The starting design is an antibody Fv modelled against a bacterial DUF1858 domain-containing protein. All structures described here are computed, and every gain, loss or neutral effect is an estimate, not a measurement.

Starting design: VH: EVQLVESGGGLVQPGGSLRLSCATSGYDPDIYYIHWVRQAPGKGLEWVASINLVIGETNYNQRFKGRFTISLDKSKRTAYLQMNSLRAEDTAVYYCASEISMVFAYWGQGTLVTVSS VL: DIQMTQSPSSLSASVGDRVTITCRASQSLYEYGLNLLHWYQQKPGKAPKVLISYADELESGVPSRFSGSGSGTDFTLTISSLQPEDFATYYCQHIGDNTVTFGQGTKVEIK

Target: MKYTKETLIGEVLDNDGSLGKYFMDMGMHCLGCPAARGESIEEACQVHGVSCDDLLEKLNANTK

Predicted structure:
């Protein structure tokens, strides 16, 4: 599966739960919360000040 | 190099107030939280509160909610712990710690708060 | 709230001994492929220092005689050959959604 900046965190974790660490590394403590699950990768990167391109690269390189 | 320095501890009477400061220096882009952790004499570690340095979200140990307030001044790179209605059992060393990926990676040396007549 | 109980509360051991400390959580700490349980060492008069993250990952600069194991609710810190500098108090810790919990601590003393 290829993730994009529009992909929701919930969709990422439903596909491969082991990717949760990459979101925790940027300060997200509750990945199962409705607010977090409904957040796009782009929104999360903007809120937490992380490069969206860098996060997408890590997620797509390590996904099942 | 990241360093944390606590200040503001001291002797205070029961019912009094104190504000603790946690001044940070150095930069680590992976730090997203500052936490306060206390340790009463001869006792274990007890988490008090946290603040997210990017979004400002705060969390509290429910035992202290309503008496203790964590805050952040980004321009001074300083977190605060406002402690009100202090009791003898609040006597402890108060540490601040910074969190990277759910690990408290950097700790200050602590500041002693003594609540006594 | 998650509660964590360490065993034993204290122990006496000799240099060279194998020491085992356990931490039991009131509910599973396994989420997203990770055990959200960490181990800290605290020497008298000093701030704690992280030893092990995510149950079994040795932190940089920590001697290899320290190891962690376990999953879910039951976790173990092992010191394979106790050294004089290892006499300290050890804490397990979990960070949950909105709370941080420490175990009550295990004091390791020289026999």
């Amino acid at each position: 599966m290829k993730y994009t900046k529009e992909t929701l965190i919930g969709e990422v974790l439903d596909n491969d739960g082991s990717l949760g660490k990459y979101f925790m590394d940027m300060g997200m403590h509750c990945l199962g919360c409705p607010a977090a699950r409904g957040e796009s990768i782009e929104e999360a990167c903007q809120v937490h000040g992380v490069s969206c391109d860098d996060l997408l690269e890590k997620l797509n390189a390590n996904t099942k | 190099e990241v360093q944390l320095v606590e200040s503001g501890g001291g002797l205070v009477q029961p019912g009094g107030s104190l504000r603790l400061s946690c001044a940070t220096s150095g930069y680590d882009p992976d730090i997203y939280y500052i936490h306060w952790v206390r340790q009463a004499p001869g006792k274990g570690l007890e988490w008090v509160a946290s603040i997210n340095l990017v979004i400002g979200e705060t969390n509290y140990n429910q035992r202290f909610k309503g008496r203790f307030t964590i805050s952040l001044d980004k321009s001074k790179r300083t977190a605060y712990l406002q402690m009100n209605s202090l009791r003898a059992e609040d006597t402890a060393v108060y540490y601040c710690a910074s969190e990277i990926s759910m690990v408290f990676a950097y700790w200050g040396q602590g500041t002693l708060v003594t609540v006594s007549s | 709230d998650i509660q964590m109980t360490q065993s034993p509360s204290s122990l006496s051991a000799s240099v060279g001994d194998r020491v085992t400390i356990t931490c039991r959580a009131s509910q599973s700490l396994y989420e997203y492929g990770l055990n959200l349980l960490h181990w800290y060492q605290q020497k008298p008069g000093k701030a704690p220092k992280v030893l092990i993250s995510y149950a079994d990952e040795l932190e940089s600069g920590v001697p290899s005689r320290f190891s962690g194991s376990g999953s879910g609710t039951d976790f173990t810190l092992t010191i394979s050959s106790l050294q004089p500098e290892d006499f300290a108090t050890y804490y397990c810790q979990h960070i949950g959604d909105n709370t941080v919990t420490f175990g009550q601590g295990t004091k390791v003393e020289i026999k």

Residues are numbered sequentially along each chain, without an antibody numbering scheme.

Both antibody chains meet at target His29. Heavy-chain Tyr33 and Met102 and light-chain Ile95 pack around it, while heavy-chain Glu99 forms a hydrogen bond with it. The heavy chain also covers target Asp25, Met26, Gly27 and His48. The light chain lies against target Lys21 and a hydrophobic patch made of Leu13, Met24 and Leu31. Each candidate is built from the best design so far and compared with it.

## Candidate 1

What does a slightly longer side chain in CDR-H2, heavy-chain V54I, do?

Result: The replacement is predicted to be neutral and is not kept. Valine and isoleucine both rest against target His48, so the extra carbon appears to add nothing useful here.

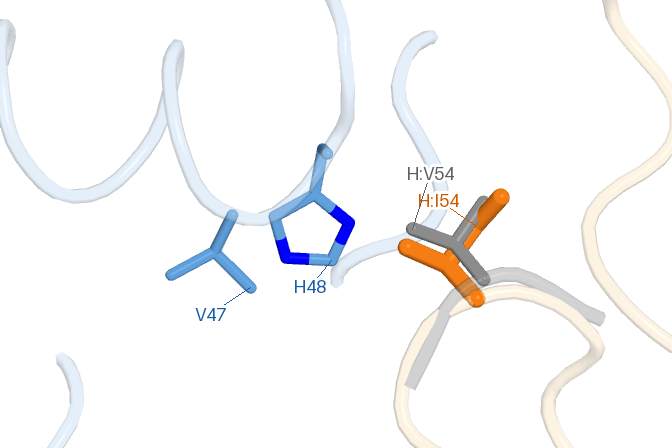
Heavy-chain V54I, with the old side chain in gray, the new one in orange, and target Val47 and His48 in blue. Throughout, dashed lines are the polar contacts of just the one model drawn; the text goes by what most predictions agree on, which may be fewer bonds.

## Candidate 2

What happens when heavy-chain E99K reverses a charge in CDR-H3?

Result: Binding is expected to stay about the same, and Glu99 remains. The hydrogen bond to target His29 gives way to lysine packing against target Asp25, and the pose shifts. Heavy-chain Tyr33 loses its bond to target Gly27 and its contact with His29, while heavy-chain Asp30 gains a salt bridge to target Lys58. The gains and losses may cancel.

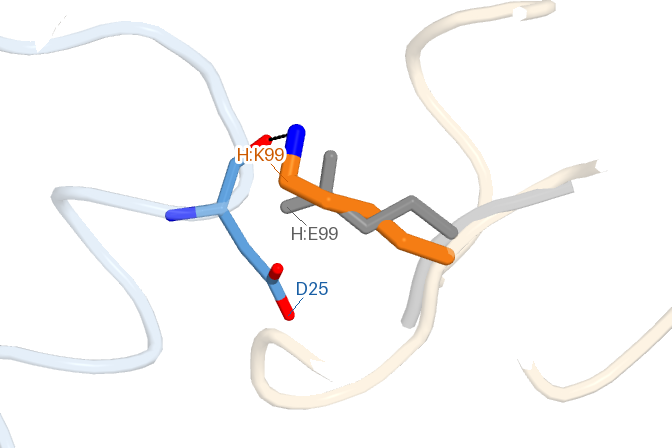
Heavy-chain E99K near target Asp25, with the old binder laid onto the new pose.

## Candidate 3

How does the design respond to two new charges, light-chain L34K/I95E?

Result: This candidate is expected to be a far weaker binder and is dropped. Leu34 in CDR-L1 lies against target Lys21, and Ile95 in CDR-L3 against target His29. With both replaced, no reliable pose emerges. Repulsion from Lys21 or the cost of burying a glutamate could be responsible, but the two replacements are not tested separately.

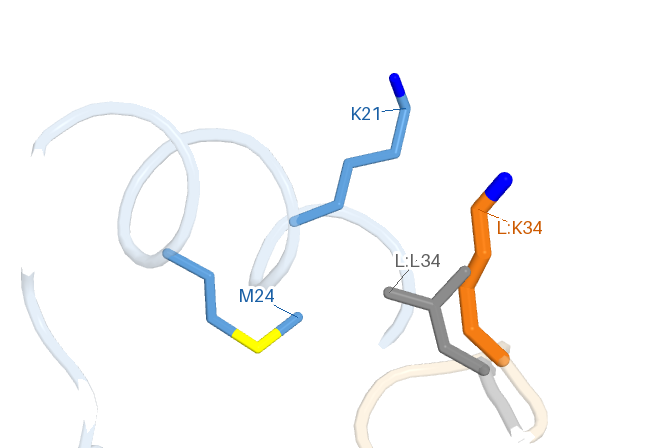
Light-chain L34K with target Lys21 and Met24.

## Candidate 4

Does removing a hydroxyl from CDR-L2 with light-chain Y54F matter?

Result: The predicted effect is neutral, so tyrosine stays. Tyr54 leans on target Lys21, whereas phenylalanine makes no consistent contact with the target. That contact therefore seems to contribute little.

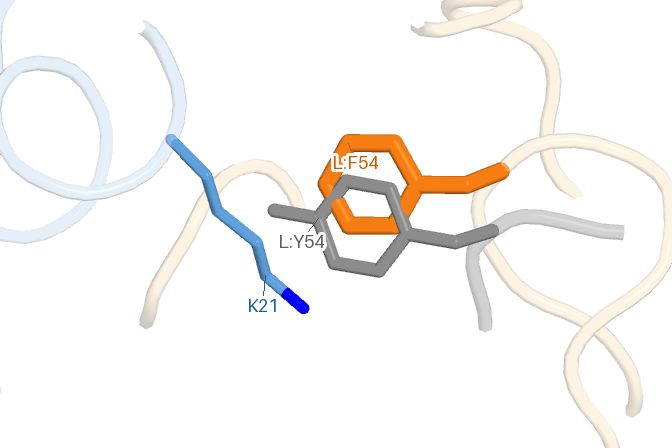
Light-chain Y54F with target Lys21.

## Candidate 5

What follows when heavy-chain Y33A trims a CDR-H1 side chain to a methyl group?

Result: The replacement is predicted to be strongly deleterious and is discarded. Tyr33 packs against target Gly27 and His29 and hydrogen-bonds to the Gly27 backbone. The alanine variant cannot be placed with confidence. Glycine leaves its backbone accessible to a large, flat side chain, and alanine is probably too short to reach it.

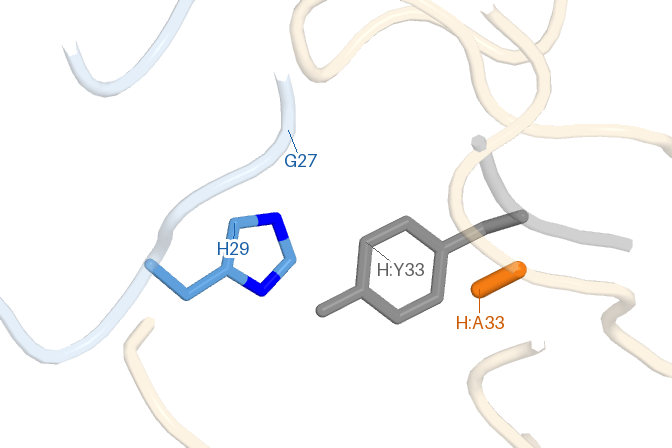
Heavy-chain Y33A with target Gly27 and His29.

## Candidate 6

How does an acidic side chain in CDR-H3, heavy-chain S101D, fare?

Result: A weaker binder is expected, and serine is retained. Ser101 hydrogen-bonds to target Asp25. Aspartate would put one negative charge beside another, although the new pose is too uncertain to confirm this explanation.

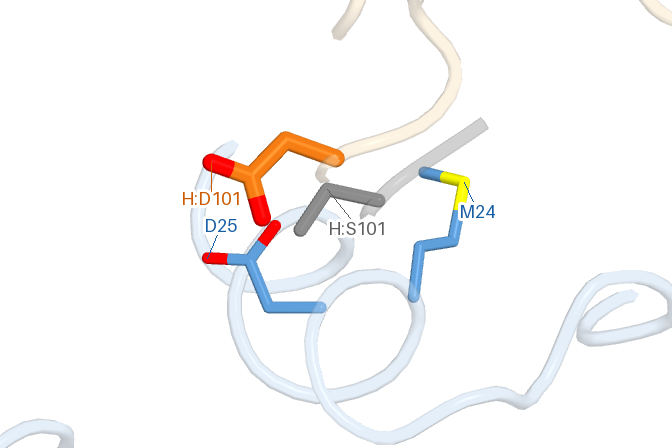
Heavy-chain S101D with target Met24 and Asp25.

## Candidate 7

What comes of changing CDR-H2 and CDR-H3 together with heavy-chain N52L/E99S?

Result: The pair is predicted to be deleterious and is not adopted. Asn52 only grazes target Gly27, while Glu99 hydrogen-bonds to target His29. The variant has no dependable pose. Serine may be too short to preserve that bond, but neither replacement can be blamed alone.

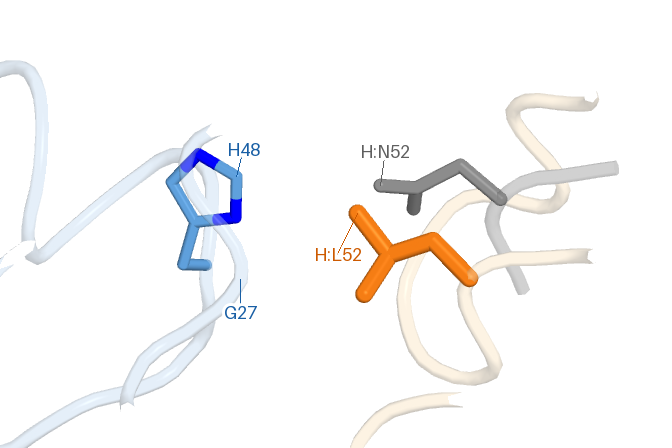
Heavy-chain N52L with target Gly27 and His48.

## Candidate 8

What if light-chain D97I makes an acidic CDR-L3 position hydrophobic?

Result: The change is predicted to be neutral, and Asp97 stays. Either side chain touches target Cys30, suggesting that this contact does not depend on charge. Elsewhere, light-chain Tyr32 loses its hydrogen bond to the backbone of target Gly32, with no evident net cost.

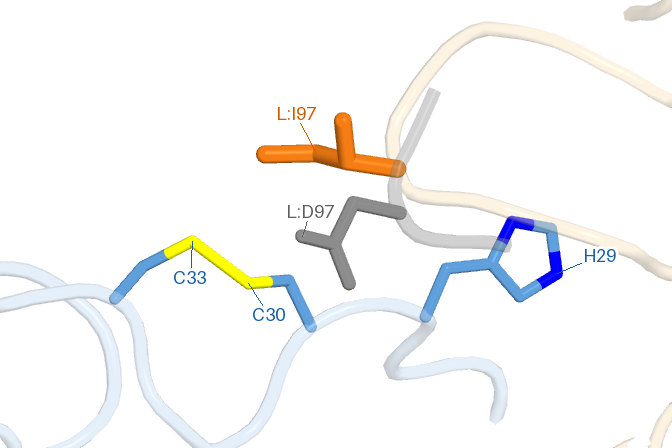
Light-chain D97I with target His29, Cys30 and Cys33.

## Candidate 9

What does a smaller ring in CDR-H1, heavy-chain Y32H, change?

Result: This candidate is expected to bind about equally well and is not carried forward. Both rings pack against target Met26 and Gly27. Histidine gives up tyrosine's packing and backbone hydrogen bond at target His48, but bonds to the backbone of target Asp25, apparently an even trade.

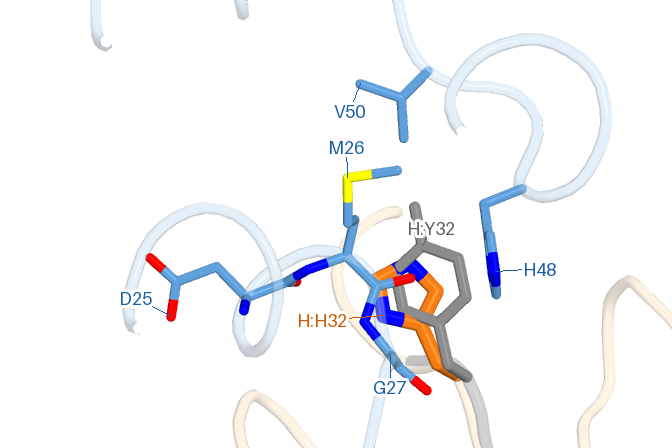
Heavy-chain Y32H with target Asp25, Met26, Gly27 and His48.

## Candidate 10

How does light-chain Y32L, an aromatic-to-aliphatic replacement in CDR-L1, affect the design?

Result: It is predicted to be deleterious, so tyrosine remains. Tyr32 spans target Leu13, Met24 and Leu31 and hydrogen-bonds to the backbone of target Gly32. Leucine yields no trustworthy pose. It is hydrophobic like the patch, but may lack the reach and polar tip that this site favors.

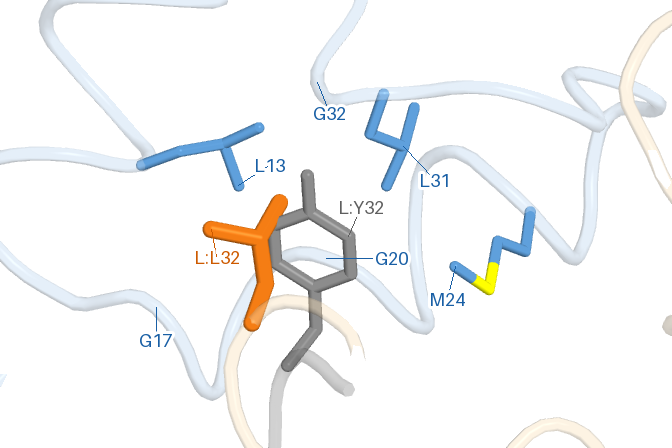
Light-chain Y32L with target Leu13, Met24, Leu31 and Gly32.

## Candidate 11

What happens when light-chain G33E adds an acidic side chain to CDR-L1?

Result: The candidate is expected to be a far stronger binder and becomes the best design so far. Glycine has no consistent target contact, whereas glutamate packs against target Ser18 and forms a salt bridge with target Lys64. These additions seem to outweigh the nearby like charge of target Asp16. Replacing glycine might also stiffen the loop.

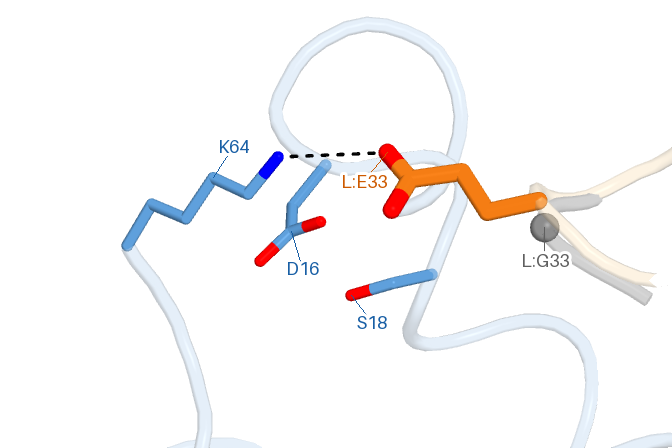
Light-chain G33E with target Asp16, Ser18 and Lys64.

## Candidate 12

With light-chain Glu33 in place, what does exchanging a ring for a flexible, charged side chain through heavy-chain Y32K do?

Result: The replacement is predicted to be beneficial and is carried forward. In this background, tyrosine lies against target Met26 and Gly27, and lysine does the same. Its long hydrocarbon stem can plausibly stand in for the ring, but the contacts do not explain the gain.

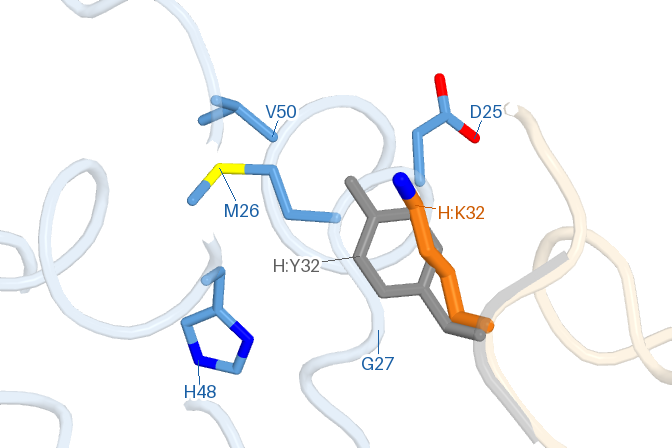
Heavy-chain Y32K with target Asp25, Met26, Gly27 and His48.

## Candidate 13

What is the effect of replacing two tyrosines at once, heavy-chain Y33M/light-chain Y54L?

Result: A much weaker binder is expected, and neither replacement is kept. Methionine still touches target His29 but loses the packing and hydrogen bond at target Gly27, while leucine loses contact with target Lys21. Heavy-chain Ser101 and Met102 also stop packing against target Asp25 and His29, respectively. Candidates 4 and 5 make the heavy-chain replacement the likelier cause, though this pair cannot establish that.

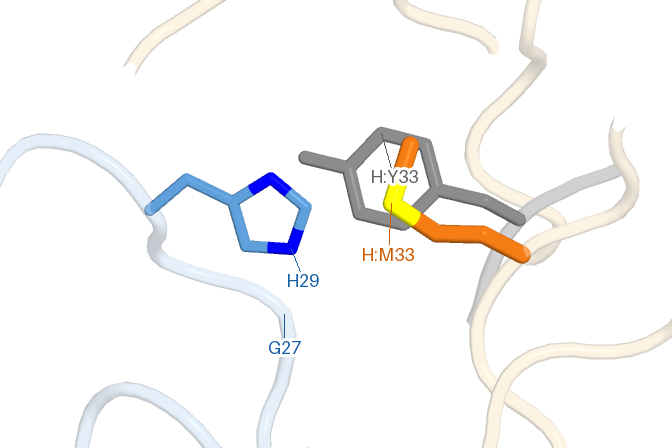
Heavy-chain Y33M with target Gly27 and His29.

## Candidate 14

How does heavy-chain Y33S, which offers a hydroxyl on a short side chain, fare?

Result: It is predicted to be strongly deleterious and is set aside. Serine holds neither of tyrosine's target partners, Gly27 and His29. The light chain picks up some contacts elsewhere, evidently too little to compensate. A hydroxyl alone seems insufficient without a ring to position it and supply packing.

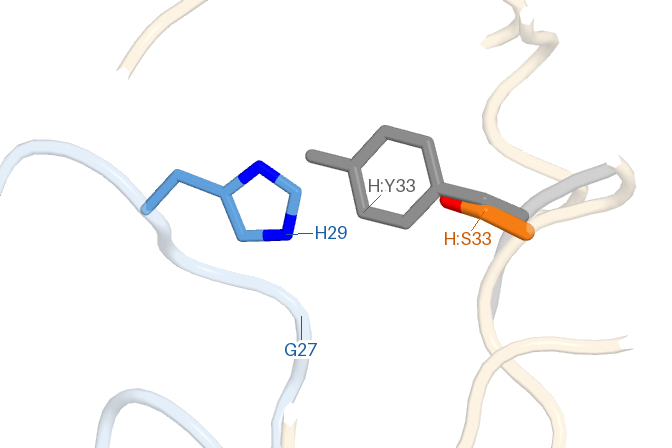
Heavy-chain Y33S with target Gly27 and His29.

## Candidate 15

What do a larger CDR-H1 ring and a hydrophobic CDR-H2 residue, heavy-chain Y33W/N52L, do together?

Result: The pair is predicted to be beneficial, and both replacements join the best design so far. Tryptophan keeps the hydrogen bond to the target Gly27 backbone and the packing against target His29, and adds a hydrogen bond to His29. Leu52 settles against target His48, which asparagine only brushes.

Nearby, heavy-chain Lys32 gains a bond to the target His48 backbone, and heavy-chain Val54 reaches target Val47 and Gly49. Light-chain Tyr32, however, loses its packing against target Gly20 and Met24 and its bond to Gly32. A closer heavy-chain fit may explain the net gain, but the credit cannot be divided between the replacements.

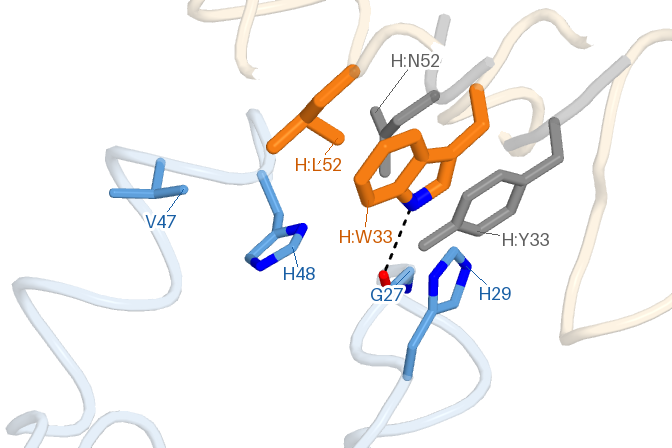
Heavy-chain Y33W/N52L with target Gly27, His29, Val47 and His48.

## Candidate 16

What does heavy-chain V54I do in this new background?

Result: This time it is expected to give a weaker binder, so valine stays. Val54 now touches target Val47, His48 and Gly49, and isoleucine loses the Val47 contact. Light-chain Glu33 also loses a hydrogen bond to the backbone of target Ser18. The same replacement is predicted to be neutral in candidate 1, suggesting that the closer fit leaves less room for an extra carbon.

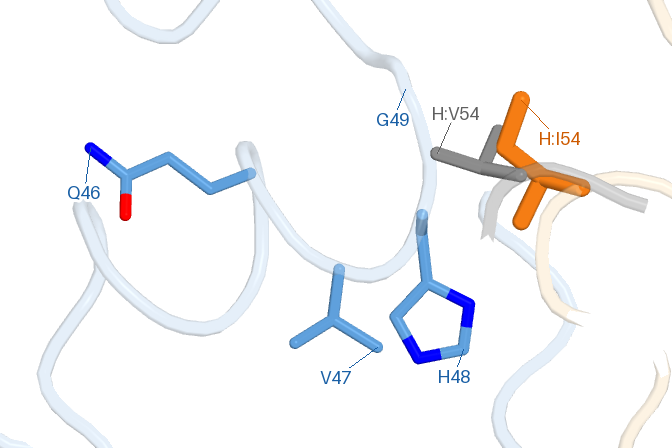
Heavy-chain V54I with target Gln46, Val47, His48 and Gly49.

## Candidate 17

How does a flexible hydrophobic side chain, light-chain Y32M, perform in CDR-L1?

Result: The replacement is predicted to be deleterious and is not kept. Tyr32 at this stage lies against target Leu13, Gly17, Leu31 and Gly32 and hydrogen-bonds to target Arg37. Methionine retains only the leucine contacts. As in candidate 10, hydrophobicity alone appears unable to match a broad ring with a polar tip.

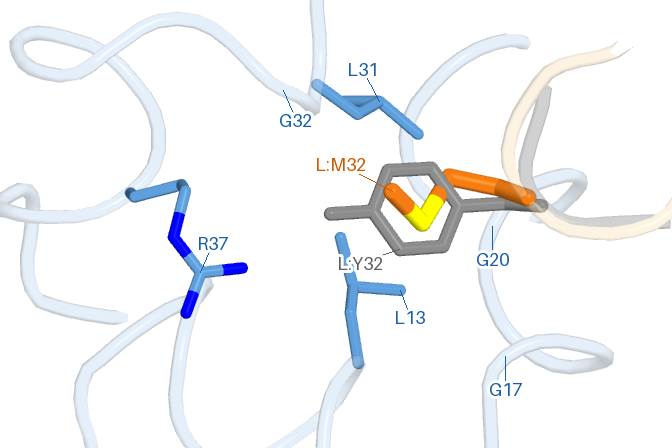
Light-chain Y32M with target Leu13, Gly17, Leu31, Gly32 and Arg37.

## The final design

The best design overall is candidate 15, which carries heavy-chain Y32K/Y33W/N52L and light-chain G33E. It is expected to be a far stronger binder than the starting design, and its interface is predicted with confidence.

Final design: VH: EVQLVESGGGLVQPGGSLRLSCATSGYDPDIKWIHWVRQAPGKGLEWVASILLVIGETNYNQRFKGRFTISLDKSKRTAYLQMNSLRAEDTAVYYCASEISMVFAYWGQGTLVTVSS VL: DIQMTQSPSSLSASVGDRVTITCRASQSLYEYELNLLHWYQQKPGKAPKVLISYADELESGVPSRFSGSGSGTDFTLTISSLQPEDFATYYCQHIGDNTVTFGQGTKVEIK

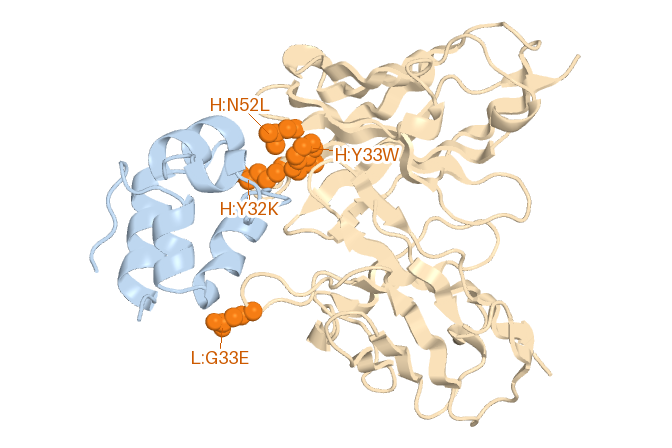
The final complex, with the target in pale blue, the binder in pale orange, and side chains that differ from the start as orange spheres.

## What this target wants

The predictions favor two aromatic anchors that can also form hydrogen bonds. Heavy-chain position 33 calls for tyrosine or tryptophan against target Gly27 and His29, with tryptophan tested only alongside heavy-chain Leu52. Light-chain position 32 favors tyrosine over target Leu13 and Leu31.

Around these anchors, the favored design surrounds target His29 with heavy-chain Glu99 and Met102 and light-chain Ile95. It sets hydrophobic heavy-chain Leu52 and Val54 against target His48, and heavy-chain Lys32 along target Met26 and Gly27. Glutamate at light-chain position 33, beside target Ser18, gives the largest predicted gain of any step. Its salt bridge to target Lys64 is absent from the final model, so its value may not rest on that pairing.

The predictions argue against small or aliphatic residues at either anchor, an acid at heavy-chain position 101 facing target Asp25, and the combination of light-chain Lys34 and Glu95. Once CDR-H2 lies closely against target Val47 through Gly49, they also favor keeping valine over the larger isoleucine at heavy-chain position 54.